User: What is the target, and where does the binder sit?

Reply: The target is CutA, a bacterial divalent-cation tolerance protein. A nanobody is modelled against a site formed by helices, nearby loops and the C-terminal tail. All structures and binding outcomes here are computer predictions, not measurements.

User: Here are the sequences, each numbered sequentially rather than by an antibody scheme.

Target: MTEMLVVFTTFAREEDAARVVRTLVEERLAACGNLLPGARSLYRWQGAVADEREVVAILKTRKQDWSALLSRLHELHPYDTPECIAVRVAAGAPKYLAWLEQSLEPDPS

Starting nanobody: QLQLVESGGGLVQAGGSMRLSCAASRNISTFVMGWHRQAPGKQRELVAKIVAKALSYADSVKGRFTISRDNTKNTVYLQMNSLKVEDTAVYYCAALDTSINKDYWGQGTQVTVSS

This is the structural model for those sequences.
């Protein structure tokens, strides 16, 4: 019984998002990642609502890899305090979930 | 090519400690390193892994096991404390070369925890 997480983080530039997500997948801390450019981030900042363009990255990983993913993301992410929040996967297609887990494991010898 | 050789396994009493070593044939500082184990009749499972400075552990071993790496000796360690009978398994060292997306496995070392 493997618990999966969907993890959200944001970047100012797509180039940075691609570099960071590629590294996390290569290191098998994330099984995969989606990059969604063109997001508008609206938030309160210094007494006003800021309105900025960002790229949303959506990562999939295992709960047991969360601490390592978070630690590595802080090392790689260009923001000093990046958004990194996770939601549990309540259900998924069995073959897809198996693929996610296999993507985080070494190939069999 | 990369060769991995595990050592340090054997028989230990429940509650005891043991340290496994995995000697690599060349520099592993950029590899993703890990320990897996396979108990009789069970599937091989991740125990711990190290990616740069980031550490991941299976829930069943958190707080009891510690993975570490000594790049000057090309060696990865697994310190196992408060051992339980259910920790009995063959322990395998694994390495991922991310530059070519290739995995390497050692031959394994037996750990037997007696009550």
């Amino acid at each position: 019984m493997t618990e999966m997480l969907v993890v959200f983080t944001t970047f100012a530039r797509e180039e940075d998002a691609a570099r960071v997500v590629r590294t996390l997948v290569e290191e098998r801390l994330a099984a995969c990642g989606n990059l969604l450019p063109g997001a508008r981030s609206l938030y309160r900042w210094q007494g006003a609502v800021a309105d900025e363009r960002e790229v949303v990255a959506i990562l999939k990983t295992r709960k047991q890899d969360w601490s390592a993913l978070l630690s590595r993301l802080h090392e790689l992410h260009p923001y000093d305090t990046p958004e990194c929040i996770a939601v549990r996967v309540a259900a998924g297609a069995p073959k897809y979930l198996a693929w996610l887990e296999q993507s985080l494991e070494p190939d069999p010898s | 090519q990369l060769q991995l050789v595990e050592s340090g396994g054997g028989l230990v009493q429940a509650g005891g400690s043991m340290r496994l070593s995995c000697a690599a044939s060349r520099n592993i500082s950029t590899f993703v390193m890990g320990w897996h184990r396979q108990a009789p009749g069970k599937q091989r499972e991740l125990v711990a892994k190290i990616v740069a400075k980031a550490l991941s552990y299976a829930d069943s071993v958190k707080g009891r096991f510690t993975i570490s790496r000594d790049n000057t000796k090309n060696t990865v360690y697994l310190q196992m404390n408060s051992l339980k009978v259910e920790d009995t398994a063959v322990y395998y060292c694994a390495a991922l070369d991310t530059s070519i997306n290739k995995d390497y496995w050692g031959q394994g070392t037996q750990v037997t925890v007696s009550s």

In the nanobody's CDR2, A58 grazes target Q64. What does A58P do?

Reply: Predicted affinity falls sharply, and the mutant has no reliable placement. So faint a contact hardly explains this, though proline may distort the backbone.

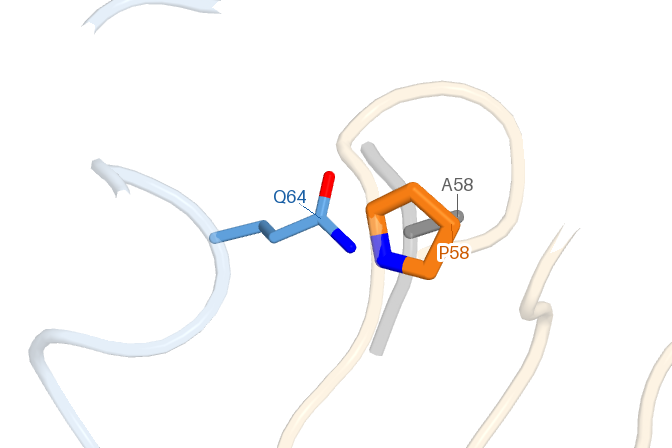
A58P beside target Q64, with the old side chain gray, the new one orange and target residues blue. In every panel, a dashed line is a polar contact in that particular model; some don't hold up in repeat predictions, and the text doesn't count them.

User: L96 in CDR3 rests against target R28. What about L96E?

Reply: It is predicted to weaken binding greatly, leaving no trustworthy complex. Glutamate could pair with arginine, but leucine probably serves to cover the nonpolar stretch of that side chain.

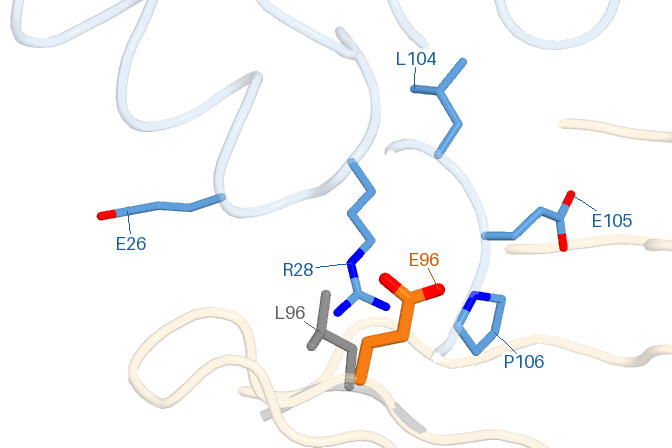
L96E overlaid on the incumbent's pose, with target E26, R28 and L104 to P106.

User: N101 in CDR3 hydrogen-bonds to target R28. How does N101I fare?

Reply: It is expected to hurt badly. The binding mode becomes uncertain, plausibly because an isoleucine side chain cannot accept that hydrogen bond.

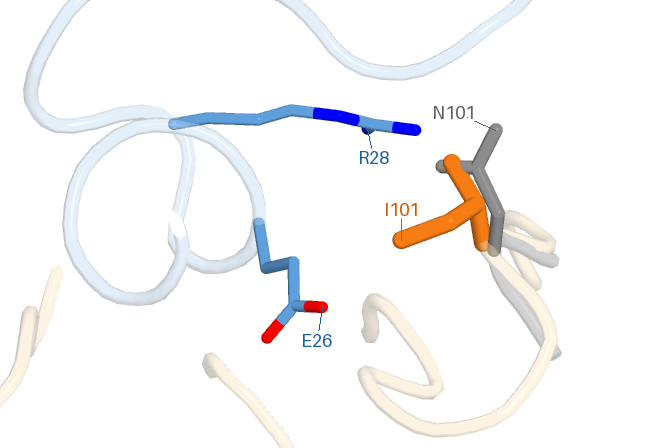
N101I overlaid on the incumbent's pose, with target E26 and R28.

User: K49 in CDR2 salt-bridges target D65, hydrogen-bonds to the target's R28 backbone and lies near its positive R62. And K49Q?

Reply: Predicted affinity drops steeply, with no dependable pose. Losing the salt bridge likely outweighs any relief from repulsion.

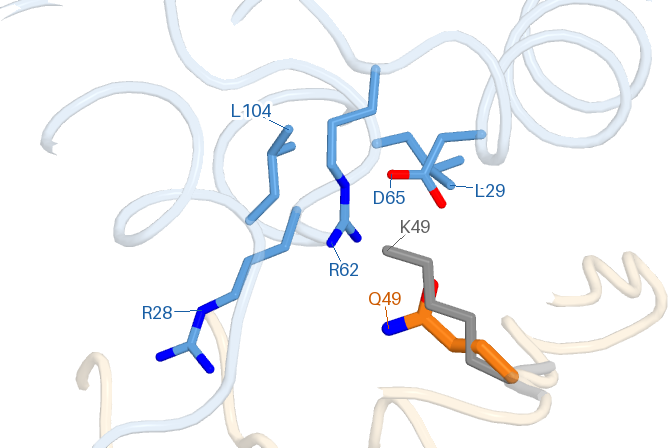
K49Q overlaid on the incumbent's pose, with target R28, R62 and D65.

User: S56 in CDR2 hydrogen-bonds to target D65 and the backbone of target Q64. What happens with S56R?

Reply: It is predicted to impair binding severely. No convincing arrangement emerges, perhaps because arginine is too long to fit against this helix.

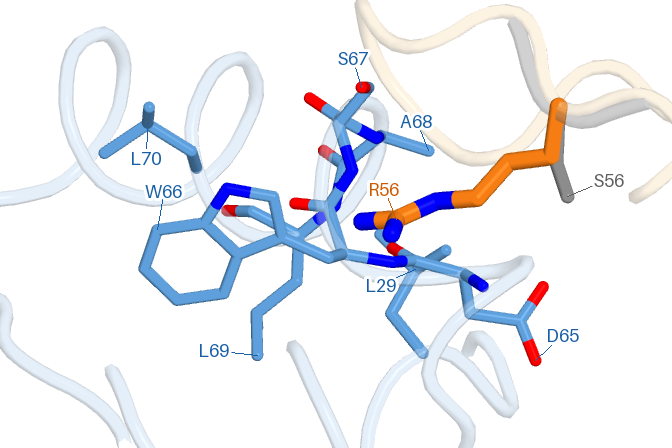
S56R overlaid on the incumbent's pose, with target D65 through L70.

User: A52 in CDR2 brushes target R72 and E75. What about A52Q?

Reply: A large loss of affinity is predicted, and the nanobody's position is unclear. There may be too little room for glutamine.

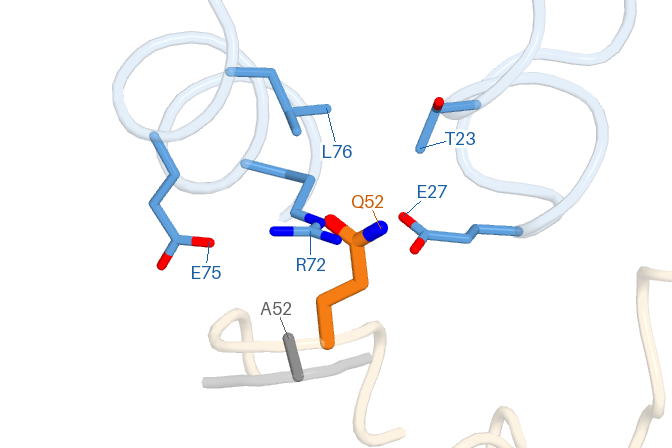
A52Q overlaid on the incumbent's pose, with target E27, R72 and E75.

User: Y57 in CDR2 has marginal contact with target Q64. How does Y57N do?

Reply: It is expected to hurt greatly, giving no reliable complex. The contacts don't explain why, though the ring may support the nanobody's own fold.

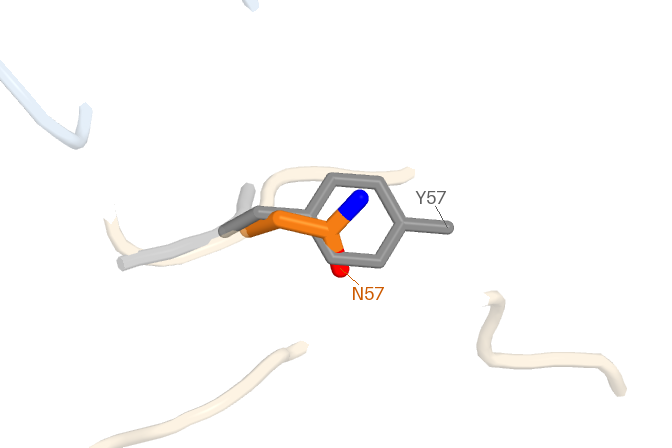
Y57N overlaid on the incumbent's pose, with no target residue near enough to draw.

User: D103 in CDR3 salt-bridges target R28 and lies against target P106 and D107, hydrogen-bonding to the latter's backbone despite their shared charge. What does D103I do?

Reply: Predicted affinity falls, and the pose is doubtful. Isoleucine removes the repulsion, but presumably sacrifices both polar interactions while adding branched bulk.

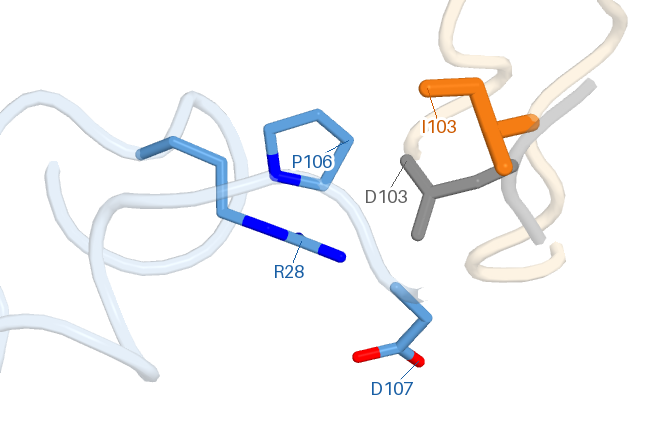
D103I with target R28, P106 and D107.

User: K53 in CDR2 just reaches target E75. And K53Y?

Reply: Binding is predicted to weaken drastically, with no clear docking position. That slight contact explains little, but a rigid ring may fit poorly here.

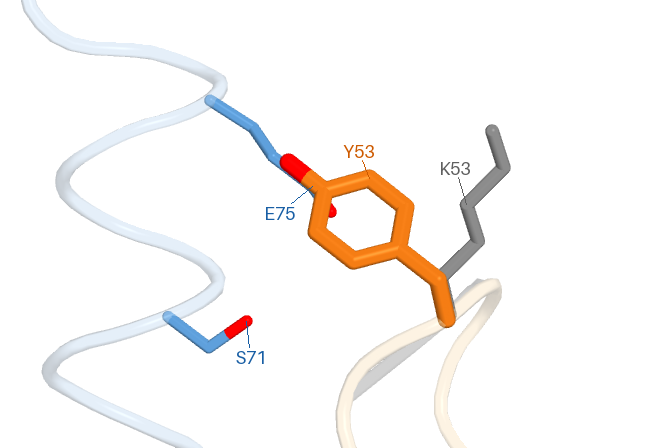
K53Y overlaid on the incumbent's pose, with target S71 and E75.

User: Back at binder D103, which contacts target R28, P106 and D107, what about D103S?

Reply: It is predicted to strengthen binding, and this mutant becomes the incumbent. Serine loses the salt bridge but keeps the hydrogen bond to the target's D107 backbone, while binder A52 settles against target R72. A small neutral residue probably suits the acidic tail better than aspartate or bulky isoleucine.

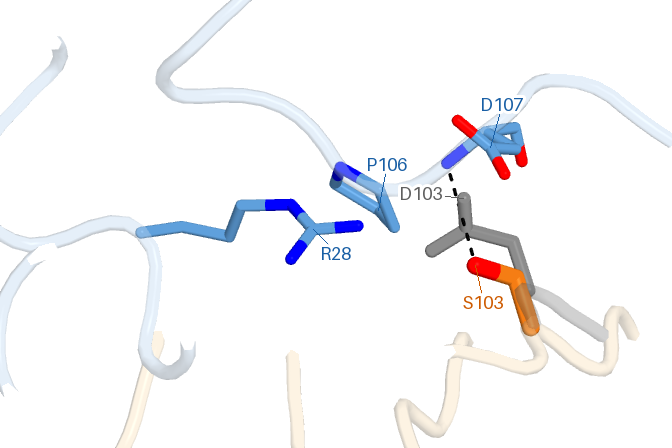
D103S with target R28, P106 and D107.

User: With binder A52 now against target R72, what does adding A52Y do?

Reply: Predicted affinity plunges, and no credible pose remains. As with glutamine, crowding is the likely cause.

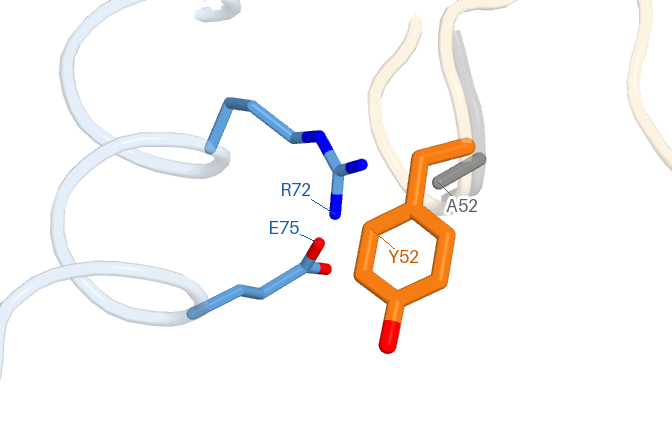
A52Y overlaid on the incumbent's pose, with target R72 and E75.

User: How about L96Q, replacing the leucine that covers target R28?

Reply: It is predicted to impair binding heavily, leaving the placement unresolved. Since neutral glutamine and charged glutamate both fare badly, the common problem seems to be lost hydrophobic packing.

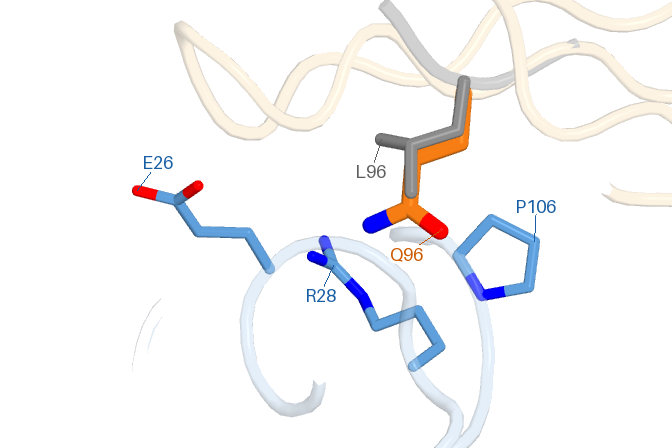
L96Q overlaid on the incumbent's pose, with target E26, R28 and P106.

User: And S56A, at the serine that hydrogen-bonds to target Q64 and D65?

Reply: Predicted affinity rises, making S56A/D103S the incumbent. Alanine only skims target Q64, D65, S67 and A68, but contacts appear elsewhere. The binder's L55 backbone hydrogen-bonds to target S67, framework D59 salt-bridges target K63, and binder S103 leans on target P106. A smaller side chain may let CDR2 seat more snugly, which would also fit the arginine result.

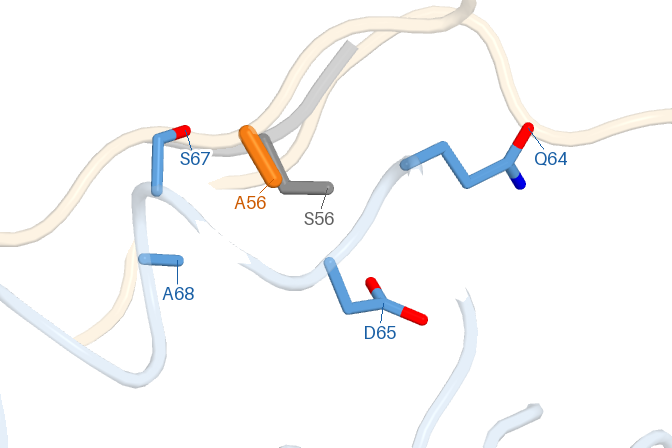
S56A with target Q64, D65, S67 and A68.

User: V32 in CDR1 sits against target E27. What happens with V32Y?

Reply: It is expected to hurt severely, and the complex becomes uncertain. Tyrosine probably overfills the space that valine occupies.

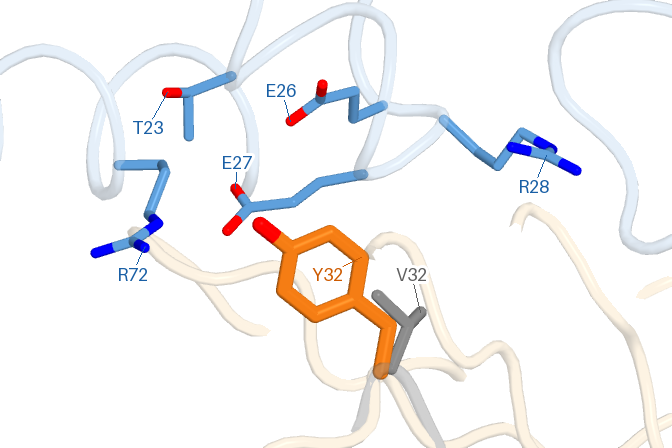
V32Y overlaid on the incumbent's pose, with target T23, E26, E27, R28 and R72.

User: Binder S103 touches target P106 and D107 and hydrogen-bonds to the latter's backbone. What about S103A?

Reply: Predicted affinity is essentially unchanged, so the incumbent keeps serine. Alanine retains only the contact with target P106, while framework W105 gains one with target P108. This suggests that being small and neutral matters more than the hydrogen bond.

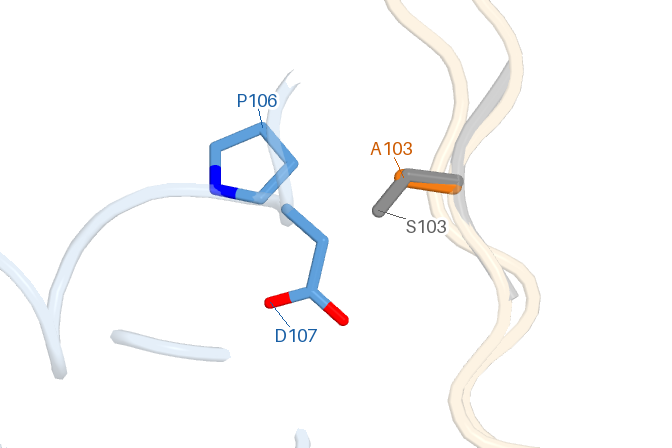
S103A with target P106 and D107.

User: What does K53E do, given the lysine's glancing contact with target E75?

Reply: It is predicted to improve binding, so K53E joins the incumbent. Glutamate also only grazes target E75, and the contacts don't explain the gain. Longer-range electrostatics, perhaps involving target R72, could contribute.

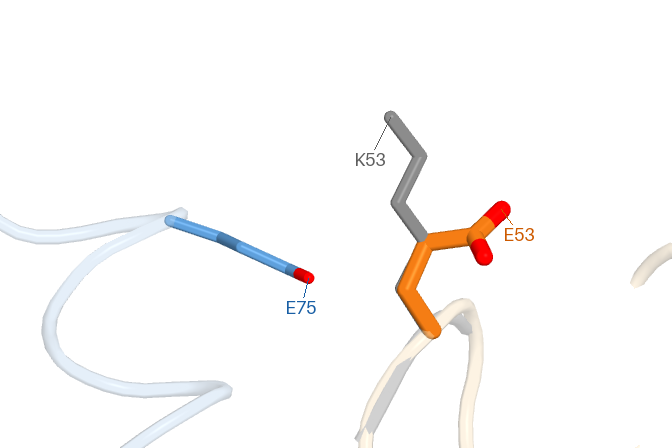
K53E with target E75.

User: And A52S, at the alanine resting on target R72?

Reply: It is expected neither to help nor to hurt appreciably, and alanine stays. Serine keeps that packing and adds a hydrogen bond to target E75. It seems small enough to fit, unlike glutamine or tyrosine, but the bond may only repay the cost of displacing water.

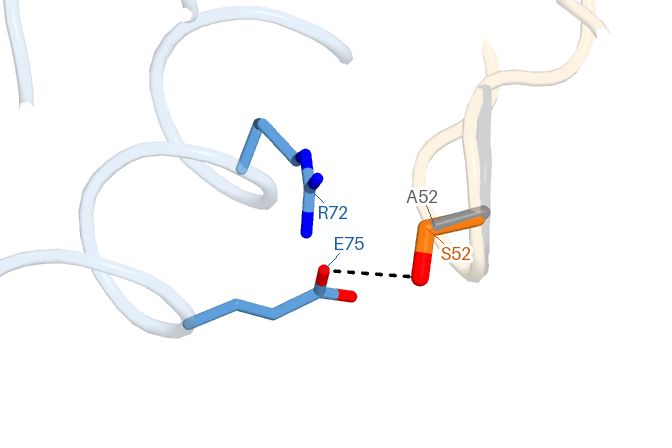
A52S with target R72 and E75.

User: Which design is best overall?

Reply: The K53E/S56A/D103S mutant, whose predicted binding is far stronger than the starting nanobody's.

Its sequence: QLQLVESGGGLVQAGGSMRLSCAASRNISTFVMGWHRQAPGKQRELVAKIVAEALAYADSVKGRFTISRDNTKNTVYLQMNSLKVEDTAVYYCAALDTSINKSYWGQGTQVTVSS

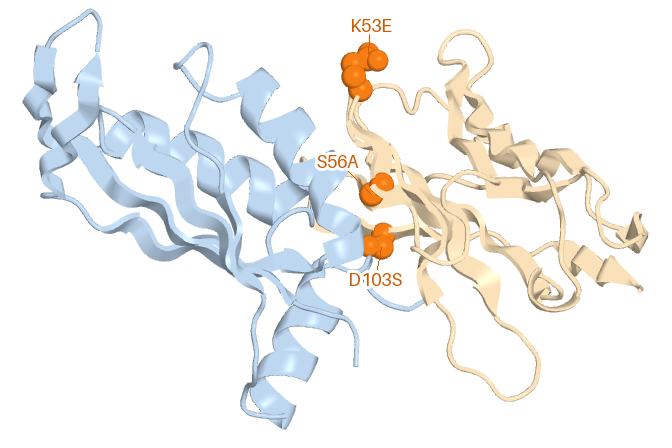
The whole final complex, with the target pale blue, the binder pale orange and the K53E/S56A/D103S side chains as orange spheres.

User: What does this target want from a binder?

Reply: The predictions favor surrounding target R28 with a hydrophobic L96, a hydrogen-bonding N101 and a positive K49, which also pairs with target D65. Binder V32, V51 and T98 supply compact packing around target E27. Framework H36 and W105 hold the target's tail and framework D59 pairs with target K63, although no mutant probes these three.

Small side chains are favored at the binder's close approaches: alanine or serine at 52 and 103, and alanine at 56. Glutamate is preferred at 53, for unclear reasons. The predictions argue against large residues at binder positions 32, 52 and 56, tyrosine at 53, isoleucine at 101 or 103, polar replacements for L96 and glutamine at 49. They also favor keeping binder Y57 and avoiding proline at 58, even though both positions hardly meet the target.